Scientist: The target is a DUF2017 domain-containing protein from Actinomycetes: MFDDPATRDPYAGAVTWDRAGDARIAVLYPPYIPLVRTHLNGLRALVERRLSEPAGQGSDPRLALLVERMRETTSEPQLEPEVLSEVRTRLDWALSVLPEHGGVLELHTPMHQWWWGRALLDVCTAITALLGAWLRGEAVDGQHCPDDATWWMWMAQMRWLDAQFVEPLKPG

The starting minibinder is: MKNLTIEEVKEAYDEFLESNEDIREAMEDEDIKDKIESTFDFFYEHNKDELEESDDPDDLIAFLKMLQDYAKKMVELLLL

This is the structural model for those sequences.
Amino acid sequence: MFDDPATRDPYAGAVTWDRAGDARIAVLYPPYIPLVRTHLNGLRALVERRLSEPAGQGSDPRLALLVERMRETTSEPQLEPEVLSEVRTRLDWALSVLPEHGGVLELHTPMHQWWWGRALLDVCTAITALLGAWLRGEAVDGQHCPDDATWWMWMAQMRWLDAQFVEPLKPG
Amino acid sequence: MKNLTIEEVKEAYDEFLESNEDIREAMEDEDIKDKIESTFDFFYEHNKDELEESDDPDDLIAFLKMLQDYAKKMVELLLL
């Protein structure tokens, strides 16, 4: 089931969604849990570092895109620290409910489903900015893309996270 | 109808790249061209065992569609 060849991505089929009343239940193939955890932790660390910096510091394109996407959904300007604090809160929660070694992710309420989907959407947004910057030959956090294989693996992982966690949980 | 082969997938991918105006324009940059063209080799290598074992022609069609989607996504990312 988790290795369904019809999906053709190396990560495809690793998550199976089911419903139980209002709850959504995901069965996660254990080798992909560290992948999800790494992405959640990576964005959390980036956000935490930025929140710890003095105001007016330079931008990271990953954080800039997150703030831009939030501003597109509101008529009132949100300050960057307010946006990033909300992002951090959802990431902390997502990390707290991600199974440690395998098993079942239970999203008991529509609110939990929204929080999980949004946390992973924020991860995908940051990866999108990273990939775009690297494709243009730009450094992110002082790092250029090391090689094509790295770029494609980030793209594949972003597509997988979106397909497994963002798309299925979109409000409907 | 005939089953699609991996060689036919490569040919169809190359034709798709040439038929899409936005992709052709992006490929005028030699570095972008190399990356878009390497998509086939990268994903074939990572899916080789499954693709070679499959008798289902829908698997090769899905593989081709994946390659096309990645190429289109790459062009989209150039606009960020």

Colleague: Every structure and every effect on binding here is computed, not measured.

Scientist: The first step swaps binder Ser38 to Val, Ala62 to Lys, Leu78 to Tyr and Leu80 to Lys. On the target, Ser38 grazes Asp148 and Trp152, Ala62 grazes Arg8, and the leucines meet Leu135 and Thr128, respectively. Can this variant out-bind the starting design?

Colleague: No, it's predicted to fall far short. It has no reliable placement on the target, and no one swap can be blamed.

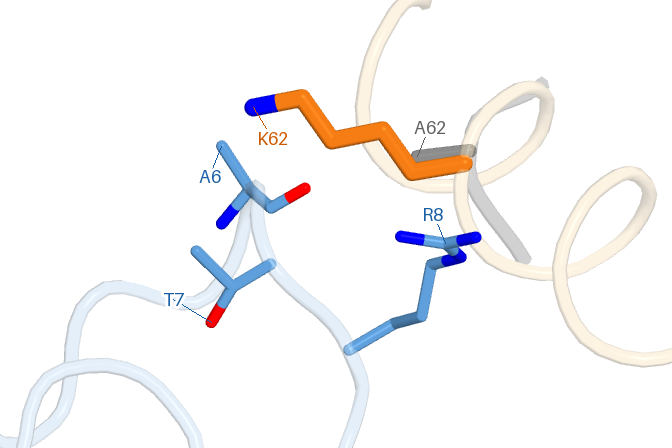
Ala62 to Lys, overlaid on the earlier pose, with the old side chain gray, the new one orange and target Ala6, Thr7 and Arg8 blue. Each close-up shows one of several predicted models, with close polar atoms joined by dashes; the text follows the consensus of the predictions, so the two can differ.

Scientist: Tell me whether Leu78 to Gln alone, at that contact with target Leu135, affects binding.

Colleague: It seems to: predicted binding weakens. The new contacts are uncertain, but a polar amide probably makes a poorer partner for a greasy leucine.

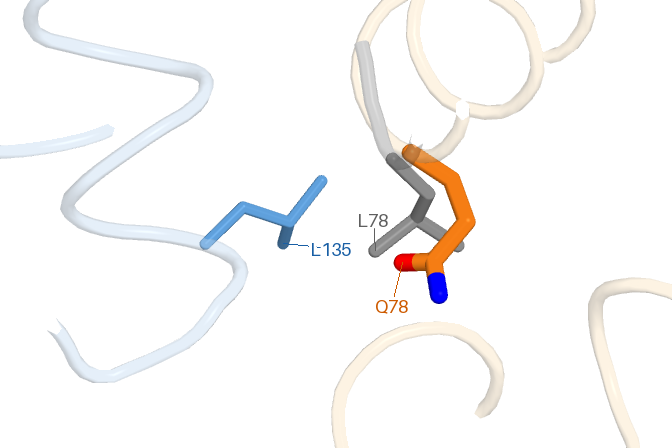
Leu78 to Gln beside target Leu135.

Scientist: What's the verdict on Lys35 to Arg, Phe42 to Ile, Tyr70 to His and Leu80 to Ala? The first three originally touch target Trp152, with Lys35 also salt-bridging to target Asp148 and Tyr70 hydrogen-bonding to target Arg159.

Colleague: Unfavourable, with weaker predicted binding and no dependable pose. Shrinking three contact residues may bury less surface, though the effects can't be separated.

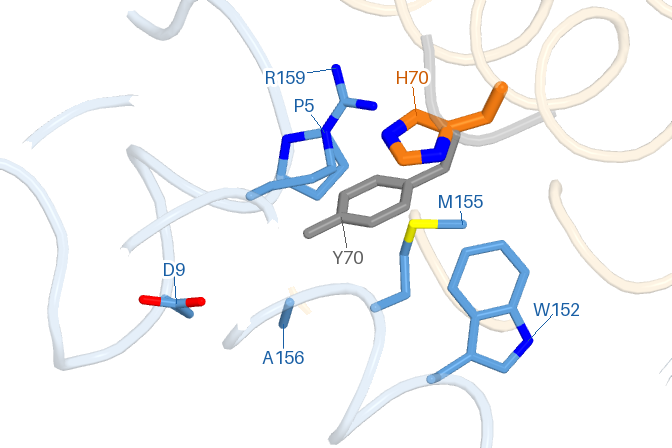
Tyr70 to His near target Trp152, Met155 and Arg159.

Scientist: Take Asn47 to Tyr, Asp59 to Met, Phe63 to Tyr and Tyr70 to Trp. Asn47 hydrogen-bonds to target Arg8's backbone, Tyr70 lies against target Trp152 and Met155, and the others lack steady contacts. Is this variant going to bind worse?

Colleague: Yes, worse in the prediction. Its placement is unclear, so crowding by the larger rings is only a guess.

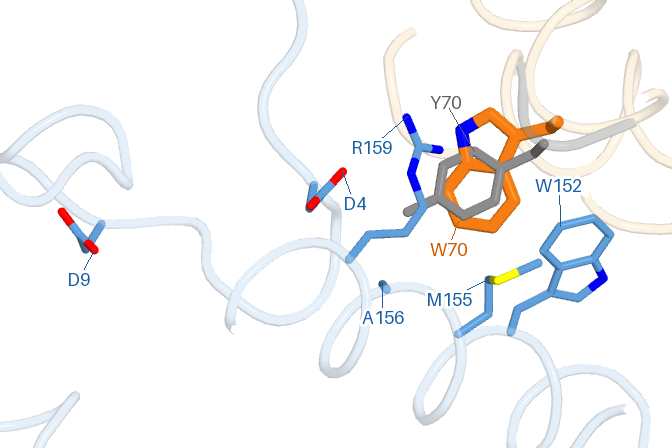
Tyr70 to Trp near target Trp152, Met155 and Arg159.

Scientist: Leu80, the binder's last residue, rests on target Thr128. Can the Leu80 to Glu variant out-bind the starting design?

Colleague: No, it's expected to fall short. No clear pose emerges, but a carboxylate may be a poor substitute for leucine's nonpolar contact.

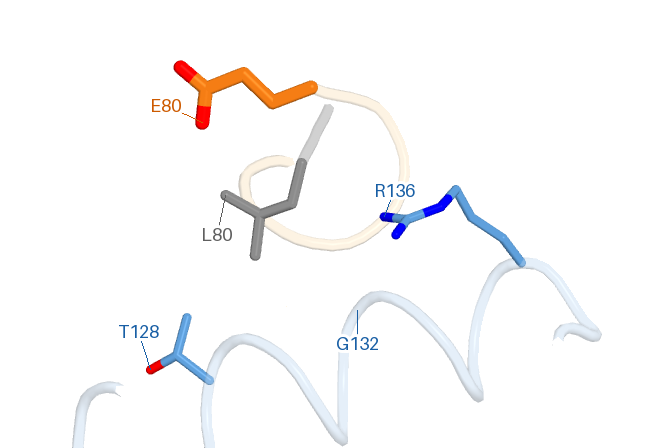
Leu80 to Glu, overlaid on the earlier pose, near target Thr128, Gly132 and Arg136.

Scientist: Phe42, in the binder's third helix, covers target Ala149 and Trp152. Tell me whether Phe42 to Glu affects binding.

Colleague: It seems to: modelled binding weakens. The pose is unresolved, though losing a ring and putting negative charge near target Asp148 could both hurt.

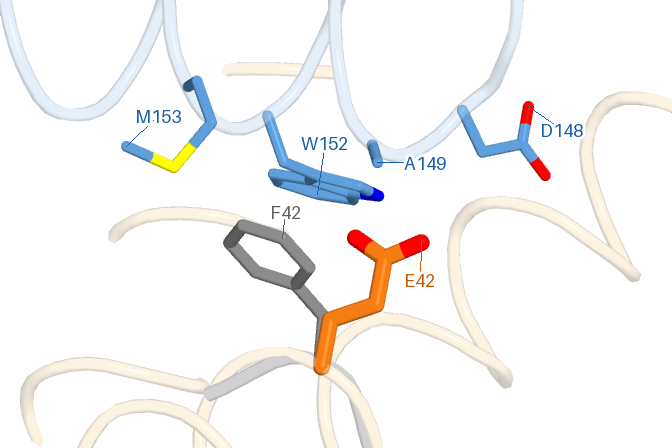
Phe42 to Glu, overlaid on the earlier pose, near target Asp148, Ala149 and Trp152.

Scientist: Binder Lys35 lies along target Leu135, Trp151 and Trp152 and pairs with Asp148. What's the verdict on Lys35 to Ile?

Colleague: Unfavourable, with much weaker predicted binding and no trustworthy pose. Lysine likely does two jobs, covering nonpolar residues with its stem and meeting the acid with its tip. Isoleucine lacks both its reach and its charge.

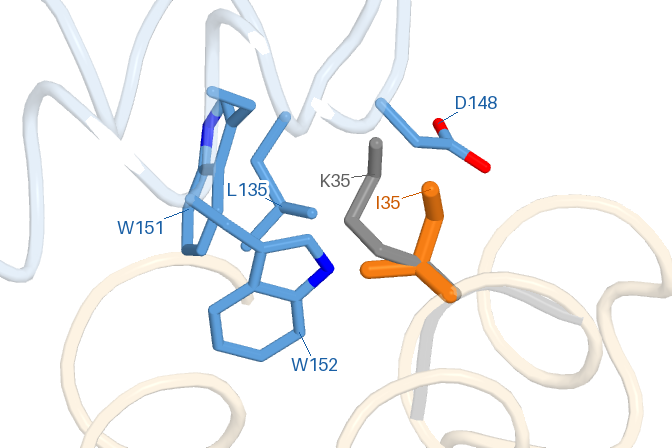
Lys35 to Ile, overlaid on the earlier pose, among target Leu135, Asp148, Trp151 and Trp152.

Scientist: Next come Phe42 to Arg, Met66 to Asn, Leu77 to Tyr and Leu80 to Thr. Met66 skims target Arg8 and Arg159, while Leu77 nestles among target Thr128, Leu131, Trp151 and Met155. Is this variant going to bind worse?

Colleague: No, about equally, by prediction. The binder shifts, and Asn66 meets target Pro10. Arg42 hydrogen-bonds to target Ala6's backbone, Tyr77 to target Asp162, and Thr80's backbone to target Arg69. Contacts lost elsewhere with target Leu135 and Trp152 may cancel those gains. The starting design stays.

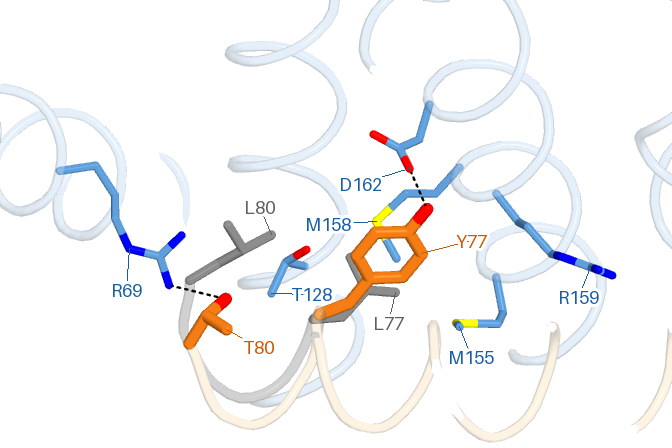
Leu77 to Tyr and Leu80 to Thr near target Arg69, Met155 and Asp162, with the old binder overlaid on the new pose.

Scientist: Back to Asn47 and its bond to target Arg8's backbone. Can the Asn47 to Leu variant out-bind the starting design?

Colleague: No, it falls short in the prediction. Where it sits is uncertain, but leucine's side chain cannot make that hydrogen bond, which may matter in the starting pose.

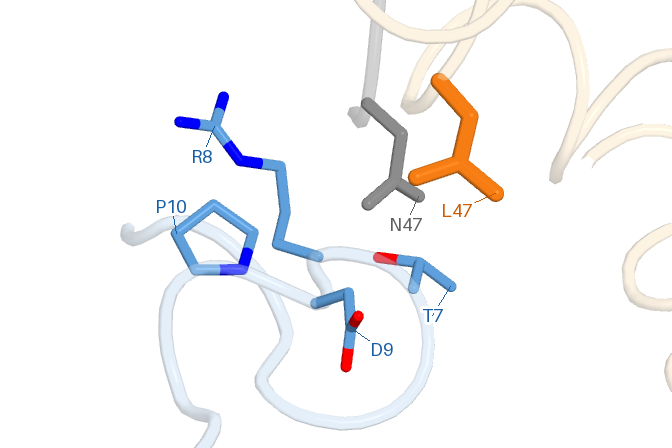
Asn47 to Leu beside target Thr7, Arg8, Asp9 and Pro10.

Scientist: Lys65, in the binder's fourth helix, has no lasting target contact. Tell me whether Lys65 to Glu affects binding.

Colleague: It doesn't appear to, as modelled. The pose shifts, but glutamate finds no steady partner either, which probably explains the tie. The swap isn't kept.

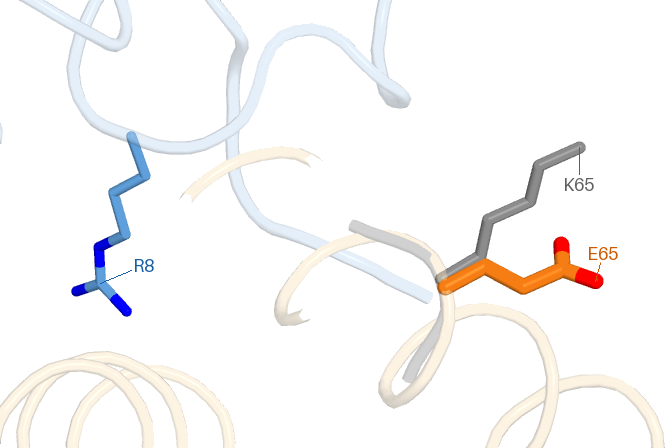
Lys65 to Glu, shown with target Arg8.

Scientist: Thr39, in the binder's third helix, presses against target Trp152. What's the verdict on Thr39 to Gly?

Colleague: Favourable: predicted binding improves greatly, making this the best design so far. Glycine only brushes Trp152 and the binder resettles. Lys73 gains a hydrogen bond to target Thr128 and Glu50 reaches target Ala12, while Phe42 and Tyr70 lose some contacts. Glycine usually costs helix stability, but here it may make room for the bulky tryptophan.

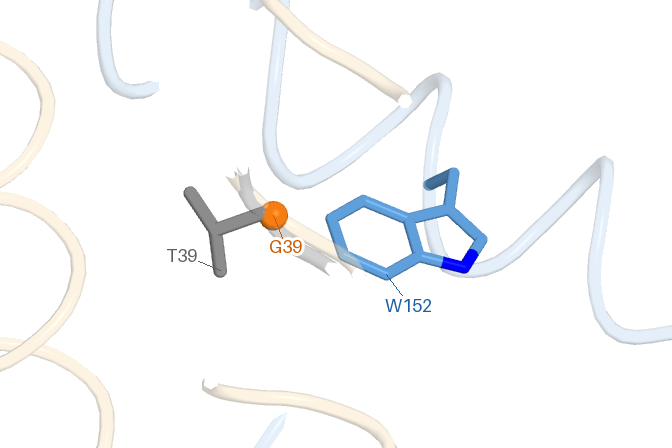
Thr39 to Gly beside target Trp152, with the old binder overlaid on the new pose.

Scientist: With Gly39 kept, binder Asp31 has no steady partner on the target. Is the Asp31 to Lys variant going to bind worse?

Colleague: No, it's predicted to bind better, so Lys31 is carried forward too. It lies against target Leu135 and hydrogen-bonds to its backbone. Lysine's length and donor group probably allow a contact that aspartate couldn't make.

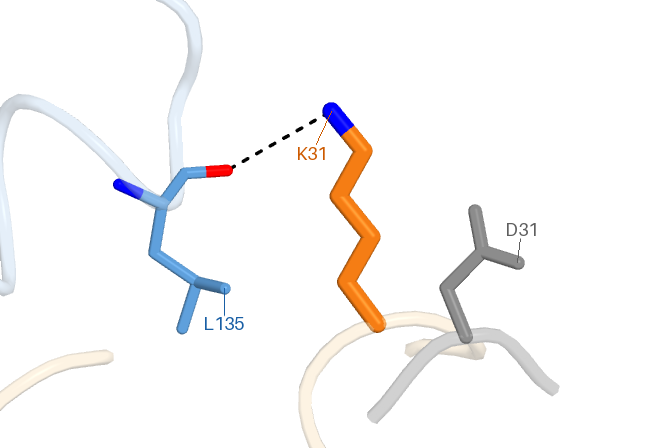
Asp31 to Lys beside target Leu135.

Scientist: Binder Leu80 now sits against target Leu65 and Thr128. Can the Leu80 to Arg variant out-bind the best design so far?

Colleague: No, it's computed to fall far short. Arginine only skims target Ala64, Leu65, Glu68 and Arg136, and binder Lys73 loses its hydrogen bond. Since either charge fares badly here, the site probably prefers a nonpolar side chain.

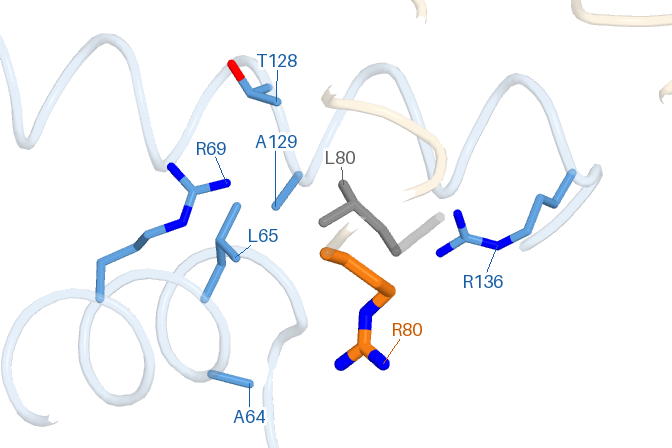
Leu80 to Arg near target Leu65, Thr128 and Arg136.

Scientist: Tell me whether His46 to Tyr, Ile61 to Leu, Met74 to Val and Leu80 to Gln together affect binding. His46 touches target Tyr11, Met74 touches target Trp151, and Ile61 has no regular contact.

Colleague: They seem to: predicted binding weakens sharply. In a shifted pose, Tyr46 meets target Met153, Val74 keeps Trp151, and Leu61 stays uninvolved. Gln80 makes only glancing contacts, and Lys31 stops resting on target Leu135. Losing leucine at the tip may contribute, but this step doesn't isolate it.

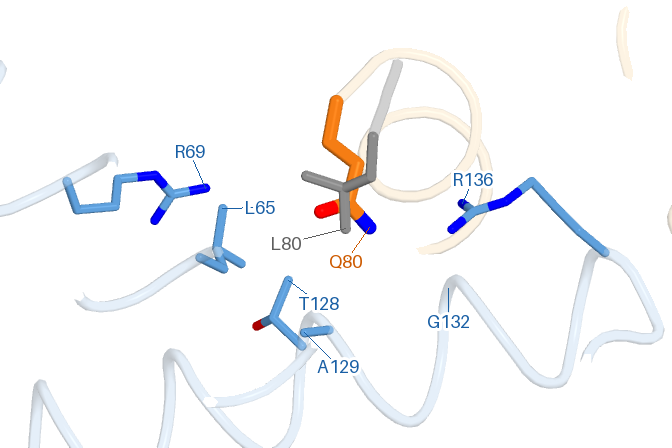
Leu80 to Gln near target Leu65, Thr128, Gly132 and Arg136.

Scientist: Consider Phe42 to Tyr, Glu50 to Phe, Asp69 to Ser and Leu77 to Ile. Phe42 covers target Trp152 and Ala156, Glu50 brushes target Gly13 and Ala14, and Asp69 brushes target Arg159. Leu77 contacts target Thr128, Leu131, Gly132 and Trp151. What's the verdict?

Colleague: Favourable: modelled binding improves, and all four are kept. Tyr42 retains Trp152, Phe50 settles against target Tyr11 and Ala12, and Ser69 hydrogen-bonds to Arg159, while Ile77 makes only light contacts. The new ring contact and hydrogen bond may outweigh that looser fit, though no swap earns the credit alone.

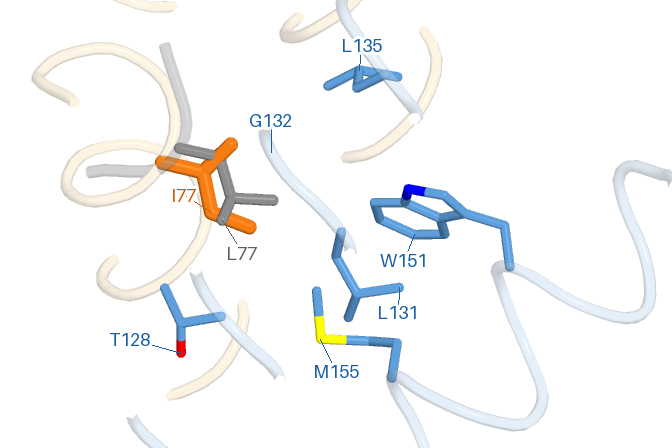
Leu77 to Ile among target Thr128, Leu131, Leu135 and Trp151.

Scientist: From there, take Gly39 to Ser, Asn47 to Tyr, Glu76 to Asp and Leu80 to Trp. Asn47 now rests on target Pro10 and Tyr11, and Glu76 salt-bridges to target Arg69. Is this variant going to bind worse?

Colleague: Yes, far worse, the prediction says. Tyr47 hydrogen-bonds to target Thr7's backbone, Trp80 covers target Ala64, Leu65 and Glu68, and Ser39, like glycine, just brushes target Trp152. But the shorter Asp76 loses the salt bridge, and binder Ser69 loses its hydrogen bond. Those losses may outweigh what the bigger rings add.

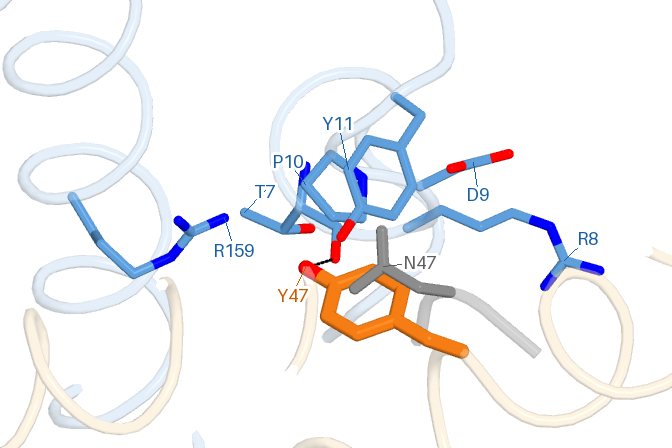
Asn47 to Tyr beside target Thr7, Arg8, Asp9 and Pro10.

Scientist: Now Tyr42 to Ile, Phe43 to Glu, Ser69 to Trp and Tyr70 to Val. All three original rings touch target Trp152, and Ser69 bonds to target Arg159. Can this variant out-bind the best design so far?

Colleague: No, it's predicted to fall short. Ile42 and Val70 keep contact with Trp152, and Trp69 lies along Arg159 and hydrogen-bonds to target Asp162. Glu43 hardly reaches Trp152, though, and binder Ser38 loses its contact there. Thinner cover around that tryptophan is a plausible cause.

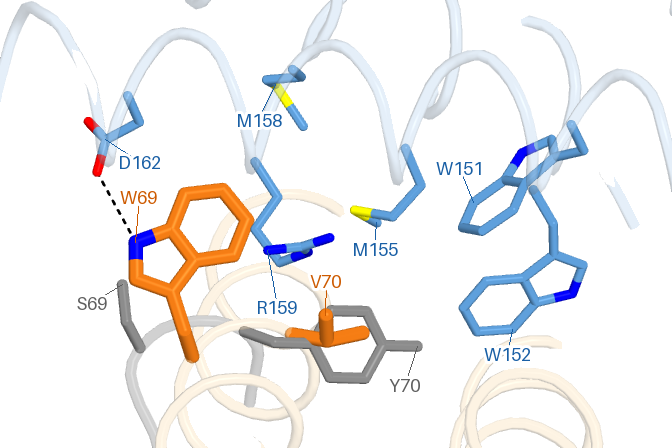
Ser69 to Trp and Tyr70 to Val near target Trp152, Met155, Arg159 and Asp162.

Scientist: Binder Phe43 spans target Trp152 and Ala156. Tell me whether Phe43 to Leu alone affects binding.

Colleague: It seems to: computed binding weakens. Leucine makes no stable target contact, and although binder Lys35 and Ser38 gain hydrogen bonds with Trp152, Lys73 loses its bond to target Thr128. Being nonpolar apparently isn't enough without the ring's reach.

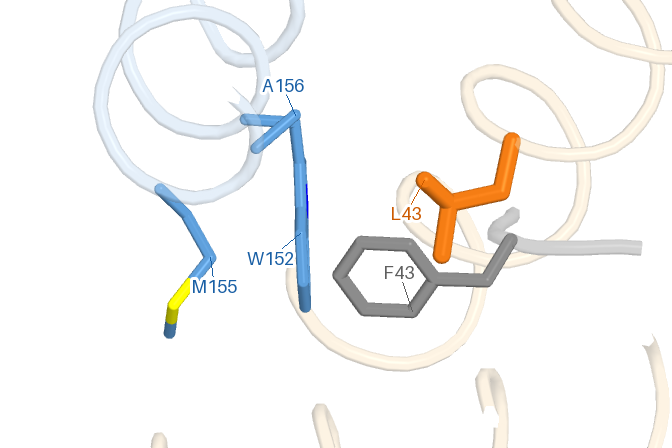
Phe43 to Leu near target Trp152, Met155 and Ala156.

Scientist: Which design comes out best overall?

Colleague: The one with Asp31 to Lys, Thr39 to Gly, Phe42 to Tyr, Glu50 to Phe, Asp69 to Ser and Leu77 to Ile. It has a confidently modelled interface and is predicted to bind far better than the start: MKNLTIEEVKEAYDEFLESNEDIREAMEDEKIKDKIESGFDYFYEHNKDFLEESDDPDDLIAFLKMLQSYAKKMVEILLL

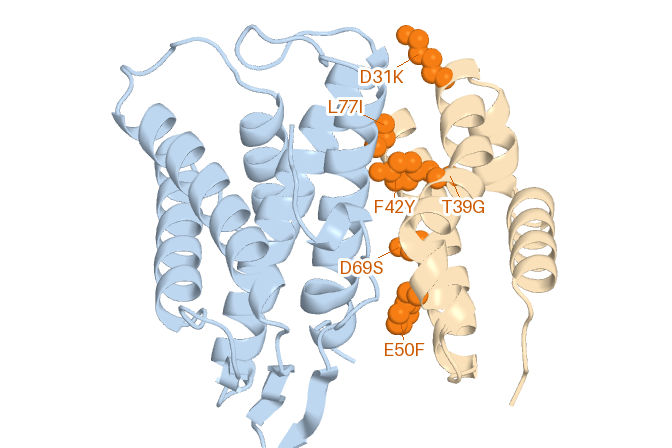
The final complex, with the target pale blue, the binder pale orange and side chains that differ from the start as orange spheres.

Scientist: So what does this target want from a binder?

Colleague: The predictions favour enclosing target Trp152 without crowding it: glycine at binder position 39 and phenylalanine at 43, with Ser38, Tyr42 and Tyr70 alongside and Met74 on target Trp151. They also favour lysines at binder positions 31 and 35, reaching target Leu135 and Asp148, and leucines at 78 and 80.

Around that core, Phe50 meets target Tyr11, while Ser69, Lys73 and Glu76 make polar links to target Arg159, Thr128 and Arg69, respectively, though no step isolates their worth. The predictions argue against a charged side chain at binder position 80, glutamate at 42, leucine at 43 or 47, and giving up the Lys35 salt bridge.